Interviewer: The target is a STAS domain-containing protein from Paracoccus, with this sequence: MHALPLPETFDRKAVSAFARTLLDHRGADAVLDASGVARMGTLAVELLIAARKQWQADGKTLSIRDASDPFLTTIQAVGASVQLLQTGGPA

The starting binder is an antibody Fv: VH: QVQLVQSGAEVKKPGASVKVSCKGSGYSFEFTLIHWVRQAPGQRLEWIGEINSAIGKGKYNQKFKGRVTLTVDISASTAYMELSSLRSEDTAVYYCARPGPPGKKITVIWGQGTLVTVSS VL: DVVMTQSPLSLPVTPGEPASISCRSSQSVVDSYGKNLLNWYLQKPGQSPQLLIYGASNRASGVPDRFSGSGSGTDFTLKISRVEAEDVGVYYCMQDLQLPYTFGQGTKVEIK

Predicted structure:
């Protein structure tokens, strides 16, 4: 009961709002729930890649525990994976 | 400071409905899951469902098959659980819970619980 | 539903001694990315539950070092290296891999 949900429509406005949420959680482990994502663009993927890099640099864990089909389709289209978006996962 | 405060105890007859509120303070309801868990006297914890504030949609334990409705009012920082067609076995303490605020470690914030008693 | 089975269900302890609680799931609680979606909660007398351990082995905020979690797949253990009087209550394991999320029966830890 500790996971934070990603936005359903992960557009430019939602990316800005969720970036503020991520900034508030810096310095702590975080678990993200991607099961509710219905649409997302490349800006959302860029945010998640940047977050993973920042969590790695902070020495904290960032993980994704669930993923919708639209989420998976979008990240695969840009050459990413759930493993790539998580800290400390299989390279 | 960050807390979830639930509505008071309820006594209901079989066949009635109950609506329990869960009001948050000190931490935004934007981008959260609000979980509902119950505990009958002397029994284990039982997950009822969760409401995703970001999309306004719930996921439910199928055991409650259409008897439970979860809602959230983000502007009021309040989540609601409505349970209909009450039975005596629904007598329990009902809790809301959510991910805790930013800090050095992960945590979960729980409401104080709401006793719902169903008796004839 | 994933059935969570705890052992023992009752655990009388002497302060200062170690304690160990077992949790077994009816099927794997490991997600597609290798994460164990297994959590431990403590419910102290008259209180709401509180998170102790998430992801099988990670301590939650404010949880003392004497608490540790281990295990993978279907077999998990919570250990208390030196039990204190404030540790009394009911300990629950909980899986959050598959809906519905499910809890174990609970293990009541009490001072003997």
């Amino acid at each position: 009961m500790h996971a934070l949900p990603l936005p359903e429509t992960f557009d430019r406005k939602a990316v800005s709002a969720f970036a503020r949420t991520l900034l508030d959680h810096r310095g702590a482990d975080a678990v993200l729930d991607a099961s509710g994502v219905a649409r997302m663009g490349t800006l959302a993927v860029e945010l998640l890649i940047a977050a993973r890099k920042q969590w790695q640099a902070d020495g904290k864990t960032l993980s994704i525990r669930d993923a919708s089909d639209p989420f998976l389709t979008t990240i695969q289209a840009v050459g990413a994976s759930v493993q790539l978006l998580q800290t400390g996962g299989p390279a | 400071q960050v807390q979830l405060v639930q509505s008071g105890a309820e006594v209901k007859k079989p066949g009635a409905s109950v609506k329990v509120s869960c009001k948050g303070s000190g931490y935004s309801f934007e981008f959260t899951l609000i979980h509902w868990v119950r505990q009958a006297p002397g029994q284990r914890l039982e997950w009822i469902g969760e409401i995703n504030s970001a999309i306004g949609k719930g996921k439910y334990n199928q055991k409650f098959k259409g008897r439970v409705t979860l809602t959230v009012d983000i502007s009021a920082s309040t989540a609601y659980m409505e349970l209909s067609s009450l039975r005596s076995e629904d007598t329990a303490v009902y809790y809301c819970a959510r991910p805790g605020p930013p800090g050095k470690k992960i945590t979960v914030i729980w409401g104080q619980g709401t006793l719902v008693t169903v008796s004839s | 539903d994933v059935v969570m089975t705890q052992s023992p269900l009752s655990l009388p302890v002497t302060p200062g001694e170690p304690a160990s609680i077992s949790c077994r799931s009816s099927q794997s609680v490991v997600d597609s990315y290798g994460k164990n979606l297994l959590n431990w909660y403590l419910q102290k007398p008259g209180q709401s539950p509180q998170l102790l351990i998430y992801g099988a082995s990670n301590r939650a905020s404010g949880v003392p070092d004497r608490f540790s979690g281990s295990g993978s797949g279907t077999d998990f253990t919570l250990k208390i290296s030196r039990v204190e009087a404030e540790d009394v209550g009911v300990y629950y394991c909980m899986q959050d891999l598959q809906l519905p999320y499910t809890f174990g029966q609970g293990t009541k830890v009490e001072i003997k």

Where does it sit?

Designer: It covers the target's N-terminal stretch from M1 to E8, the helix carrying H25, and nearby strand residues such as R65. Numbering is sequential along each chain, and binder residues carry VH or VL. Every structure and binding effect here is computed, not measured.

Interviewer: Does the first mutation, VH I55H, leave binding unchanged?

Designer: Yes, predicted binding is about the same. In CDR-H2, histidine rests against target E8 just as isoleucine does, so that contact seems to tolerate a more polar side chain. The starting design remains the parent sequence, on which the next step builds.

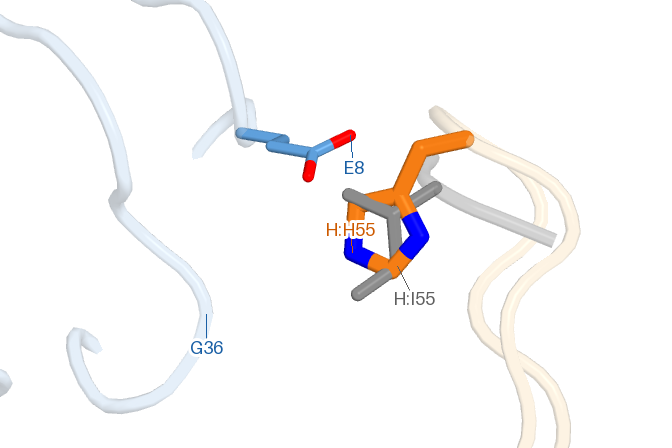
VH I55H beside target E8 and G36, with the old side chain gray, the new one orange and target residues blue. Dashes in these pictures mark polar contacts in a single prediction; the description keeps to bonds found in a majority of the models.

Interviewer: Would you keep VL D96S or drop it?

Designer: Drop it; predicted binding suffers badly. This CDR-L3 aspartate forms a salt bridge with target R65, which neutral serine cannot do. Losing the charge may be the cause, but the variant has no reliable modelled placement, so its contacts are unknown.

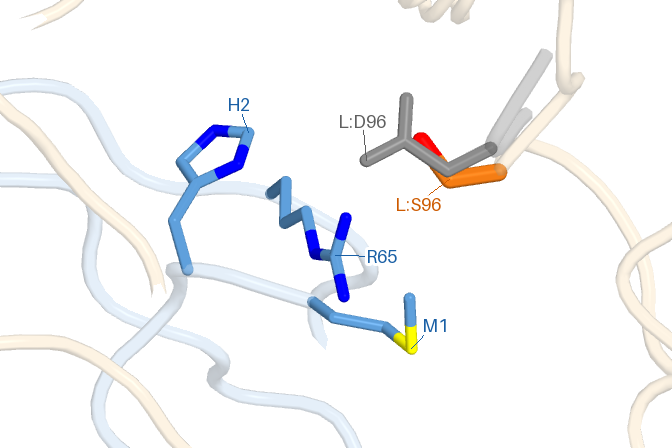
VL D96S with target M1, H2 and R65.

Interviewer: Should I expect VL D31Q to leave binding intact, or change it?

Designer: Expect it intact, so the parent sequence stays. This CDR-L1 position grazes target I64 and R65 before, and I64 and Q86 after. Target R65 trades its salt bridge with VL D96 for one with VH E50, and VH K59 pairs with target D33, so gains and losses may cancel.

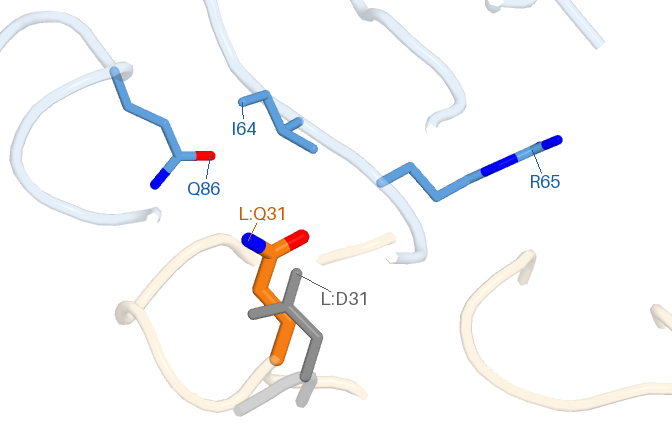
VL D31Q with target I64, R65 and Q86.

Interviewer: Does VL K35R leave binding unchanged?

Designer: No, predicted binding goes up, and this becomes the parent sequence. The CDR-L1 lysine only brushes target S63 and T87. Arginine lies against S63 and hydrogen-bonds to Q86 and the I64 backbone. Its broad guanidinium group keeps the charge while offering more donors, which plausibly helps in this setting.

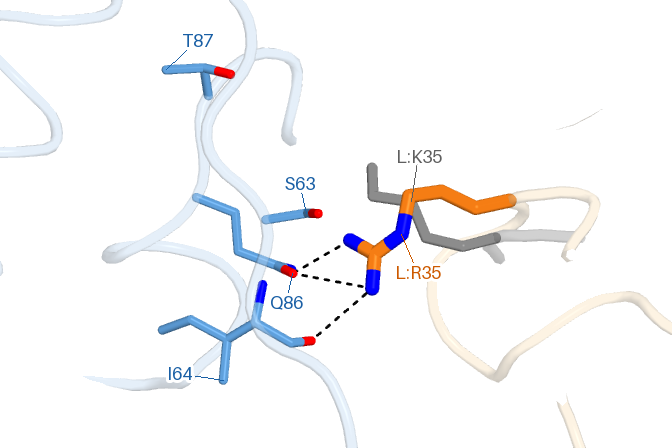
VL K35R with target S63, I64, Q86 and T87.

Interviewer: Would you keep VH V108I?

Designer: Either way; predicted binding hardly shifts, so valine stays at this step. The larger CDR-H3 side chain actually meets target M1 and H2 more loosely. Elsewhere, VH H35 gains a hydrogen bond to the target's M1 backbone while VH Y27 loses one to target H25, among other apparently offsetting shifts.

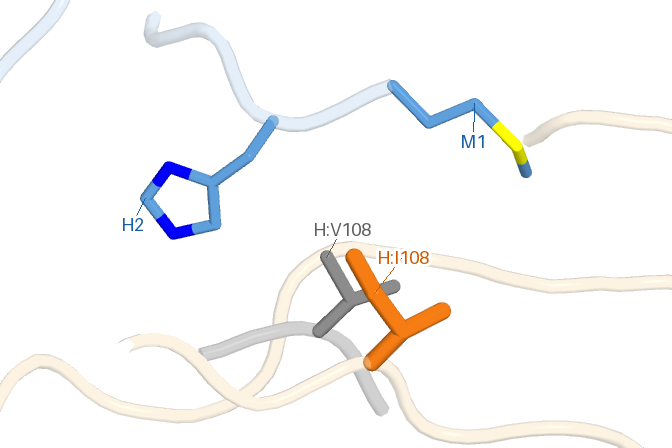
VH V108I with target M1 and H2.

Interviewer: Should I expect VH P102S to leave binding intact, or change it?

Designer: Expect a large change for the better, giving a new parent sequence. The CDR-H3 proline leans on target D24 and H25. Serine keeps the H25 contact and makes a backbone-to-backbone hydrogen bond with D24, while the VH G100 backbone gains one to H25. My inference is that a small residue, free of proline's ring, lets the loop settle against the helix.

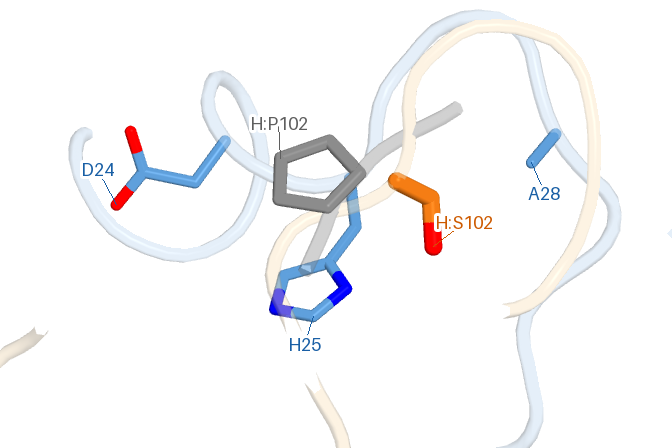
VH P102S with target D24, H25 and A28.

Interviewer: Does VH L33F/V108I leave binding unchanged?

Designer: No, computed binding improves, and both mutations join the parent sequence. In CDR-H1, leucine touches target A3 and P5, while phenylalanine's broad ring also reaches L4 and D33. VH position 108 contacts target H2 either way. VL D96 and VL Y101 pick up target M1, and target D33 loses both a like-charge neighbour, VH E50, and its salt bridge with VH K59. The ring is a tempting explanation, but no variant isolates it, so the credit goes to the pair.

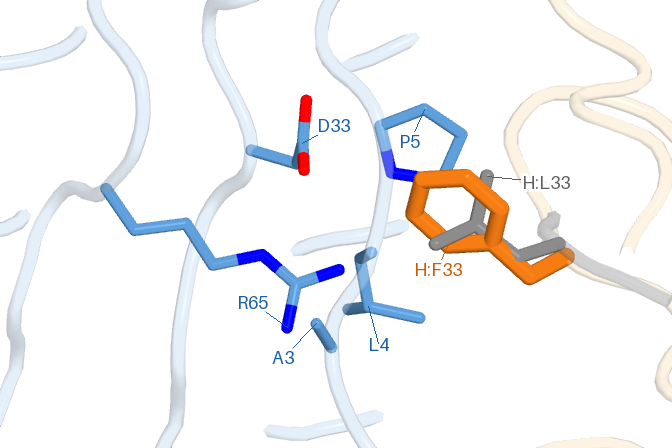
VH L33F with target A3, L4, P5, D33 and R65.

Interviewer: Would you keep or drop VH G103K/K104G?

Designer: Either way; modelled binding holds level, and the parent sequence stands. In CDR-H3, VH position 103 goes from skimming target R26, G27 and A28 to having no stable partner. VH position 104 loses its backbone hydrogen bond to target K60 and skims that loop instead.

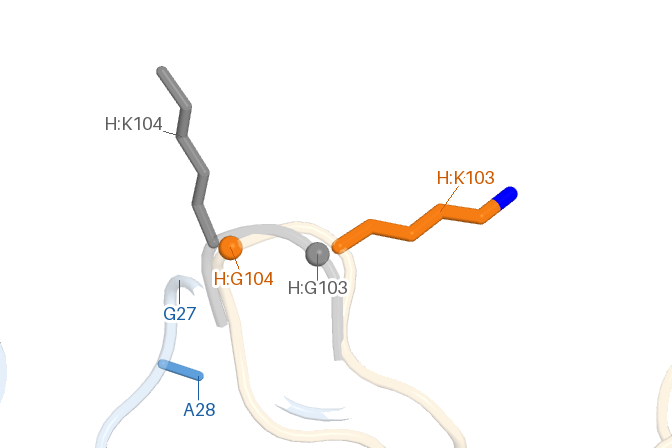
VH G103K/K104G with target G27 and A28.

Interviewer: Should I expect VH S102Y to preserve binding, or change it?

Designer: Expect it to get much worse, so serine stays. Tyrosine loses the backbone bond to target D24 and the contact with H25, keeping only a glancing touch on D24. Like serine it has a backbone NH, so removing proline is not enough; the ring is probably too bulky here.

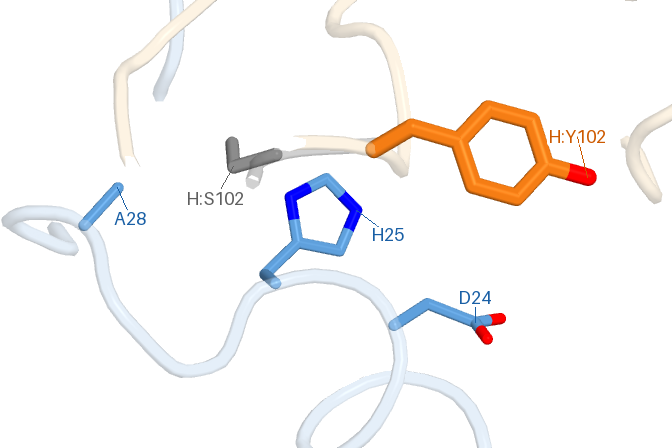
VH S102Y with target D24, H25 and A28.

Interviewer: Does VH G103K/VL D31N leave binding unchanged?

Designer: Yes, essentially, in the prediction, and neither is carried forward. The lysine replaces glycine's faint contacts with a hydrogen bond to the target's L23 backbone and contact with D24. However, VH G100 loses its bond to target H25, perhaps cancelling the gain. VL position 31 has no lasting contact before or after.

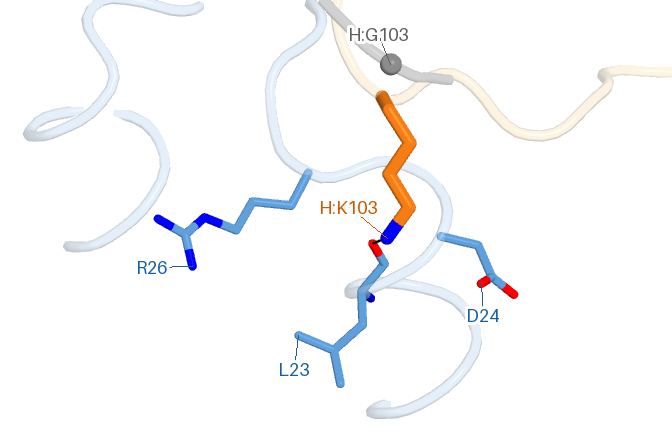
VH G103K with target L23, D24 and R26.

Interviewer: Would you keep VH G103K alone?

Designer: It makes little difference to predicted binding, so glycine stays. Lysine only brushes target D24 and the R26 to A28 loop that glycine already skims. The bond between VH G100 and target H25 disappears again, which suggests it is dispensable.

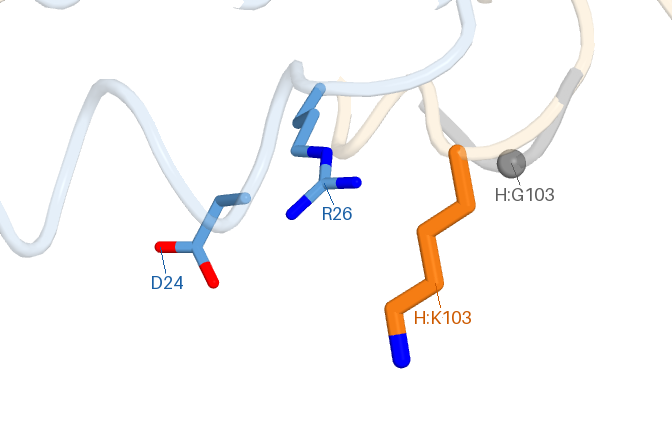
VH G103K with target D24 and R26.

Interviewer: Should I expect VH K104G/VL Y33N to leave binding intact?

Designer: Yes, expect it intact, with no change of parent sequence. Glycine gives up the backbone bond to target K60, while in CDR-L1 asparagine hydrogen-bonds to target Q86, where tyrosine rests against it. VH F33 also loses target L4, and VH I106 loses target D29. The contacts don't clearly explain why these losses cost so little.

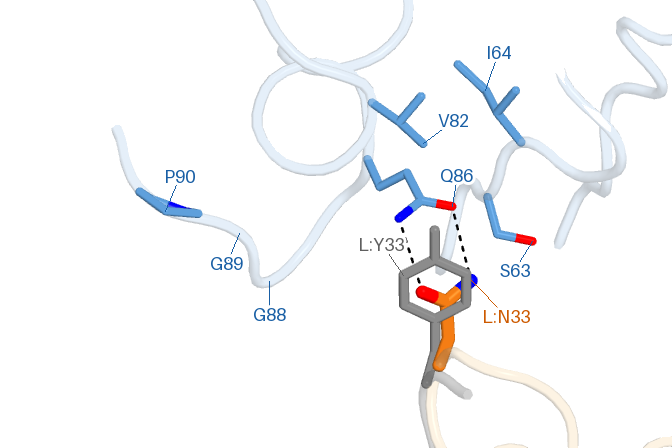
VL Y33N with target residues including S63, I64, V82 and Q86.

Interviewer: Does VL R35N/D96E leave binding unchanged?

Designer: Yes, computed binding is similar, so the pair is set aside. Asparagine loses arginine's hydrogen bond to target S63, and VL Y101 slips off target M1. Glutamate preserves aspartate's charge and its bond to the M1 backbone, which may be why it is tolerated where serine is not.

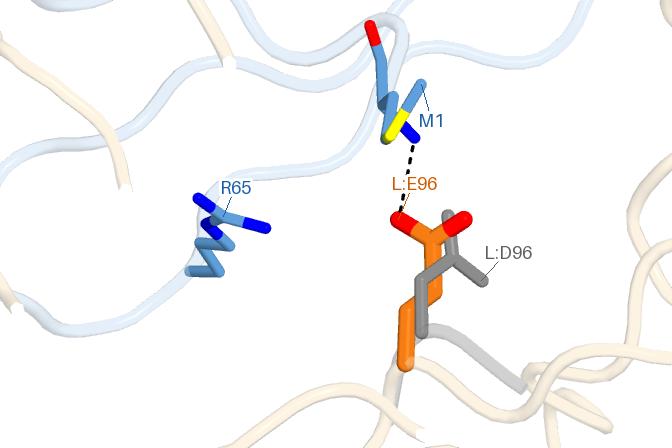
VL D96E with target M1 and R65.

Interviewer: Would you keep or drop VH I55V?

Designer: Either way; predicted binding scarcely moves, and isoleucine stays. Both side chains sit against target E8 and G36, so the extra carbon appears to add little.

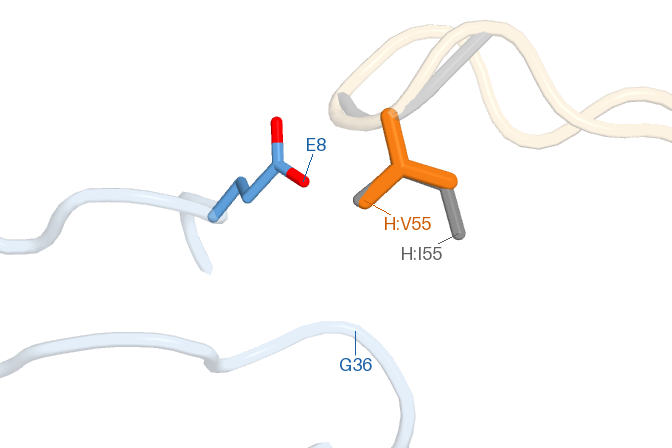
VH I55V with target E8 and G36.

Interviewer: Should I expect VH K104G alone to change binding?

Designer: Expect it to stay about level, so lysine remains. The backbone bond to target K60 gives way to light contact with K60 and R26 to A28. Neither that bond nor the positive charge seems necessary.

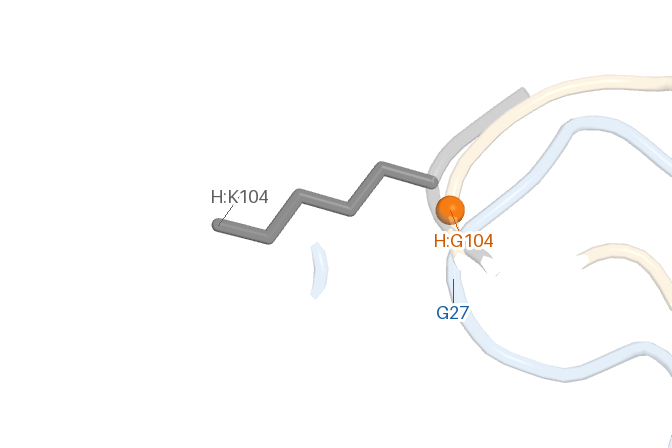
VH K104G with target G27.

Interviewer: Does VL R35N alone leave binding unchanged?

Designer: Yes, the prediction is about the same, and arginine stays. Asparagine loses the bond to target S63 and finds no steady replacement. Given arginine's earlier advantage over lysine, it may matter less in this parent sequence, or lysine may simply fit poorly. The contacts don't settle which.

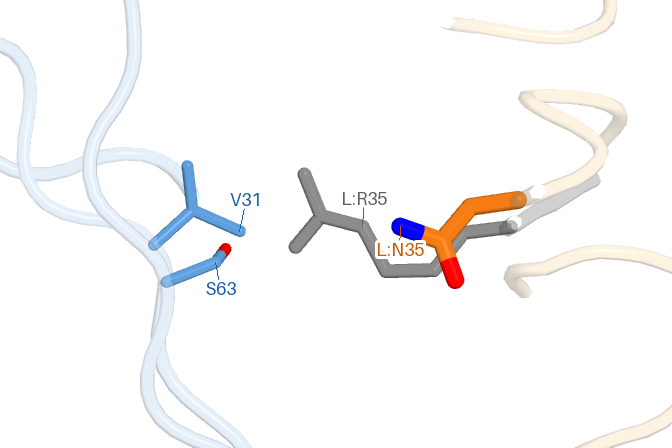
VL R35N with target V31 and S63.

Interviewer: Which design comes out best overall?

Designer: The one carrying VH L33F/P102S/V108I and VL K35R. Its predicted binding is far better than the starting design's, and its interface is modelled with confidence. Its sequence is: VH: QVQLVQSGAEVKKPGASVKVSCKGSGYSFEFTFIHWVRQAPGQRLEWIGEINSAIGKGKYNQKFKGRVTLTVDISASTAYMELSSLRSEDTAVYYCARPGPSGKKITIIWGQGTLVTVSS VL: DVVMTQSPLSLPVTPGEPASISCRSSQSVVDSYGRNLLNWYLQKPGQSPQLLIYGASNRASGVPDRFSGSGSGTDFTLKISRVEAEDVGVYYCMQDLQLPYTFGQGTKVEIK

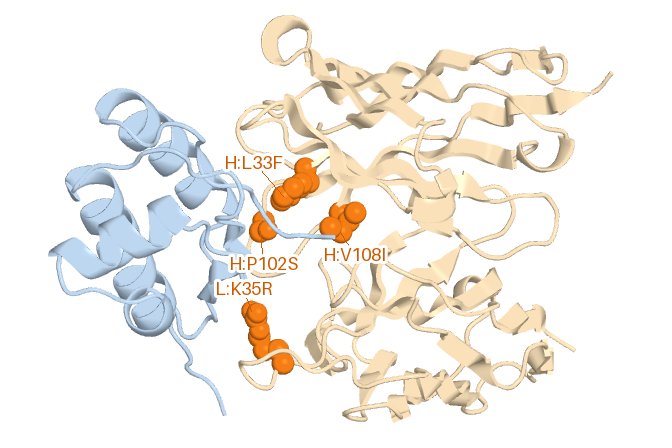
The whole final complex, with the target pale blue, the binder pale orange and side chains that differ from the start as orange spheres.

Interviewer: So what does this target want from a binder?

Designer: The predictions favor hydrophobic and aromatic side chains around its N-terminal stretch. VH H35, VH W110, VL M94 and VL Y101 surround target M1, while the jointly favored VH I108 and VH F33 cover target H2 through P5. VH F31 spans target P7, A17 and F18.

At target D24 and H25, they favor a small residue at VH 102 whose backbone can hydrogen-bond, with VH Y27 alongside. They also favor an acidic side chain at VL 96, near target M1 and R65. At VL 35, arginine beats lysine, though asparagine does as well in the final setting.

VH 55, 103 and 104 and VL 31 and 33 tolerate the substitutions tried, without predicted gain. What the predictions advise against is proline or bulky tyrosine at VH 102, and trading the acid at VL 96 for serine.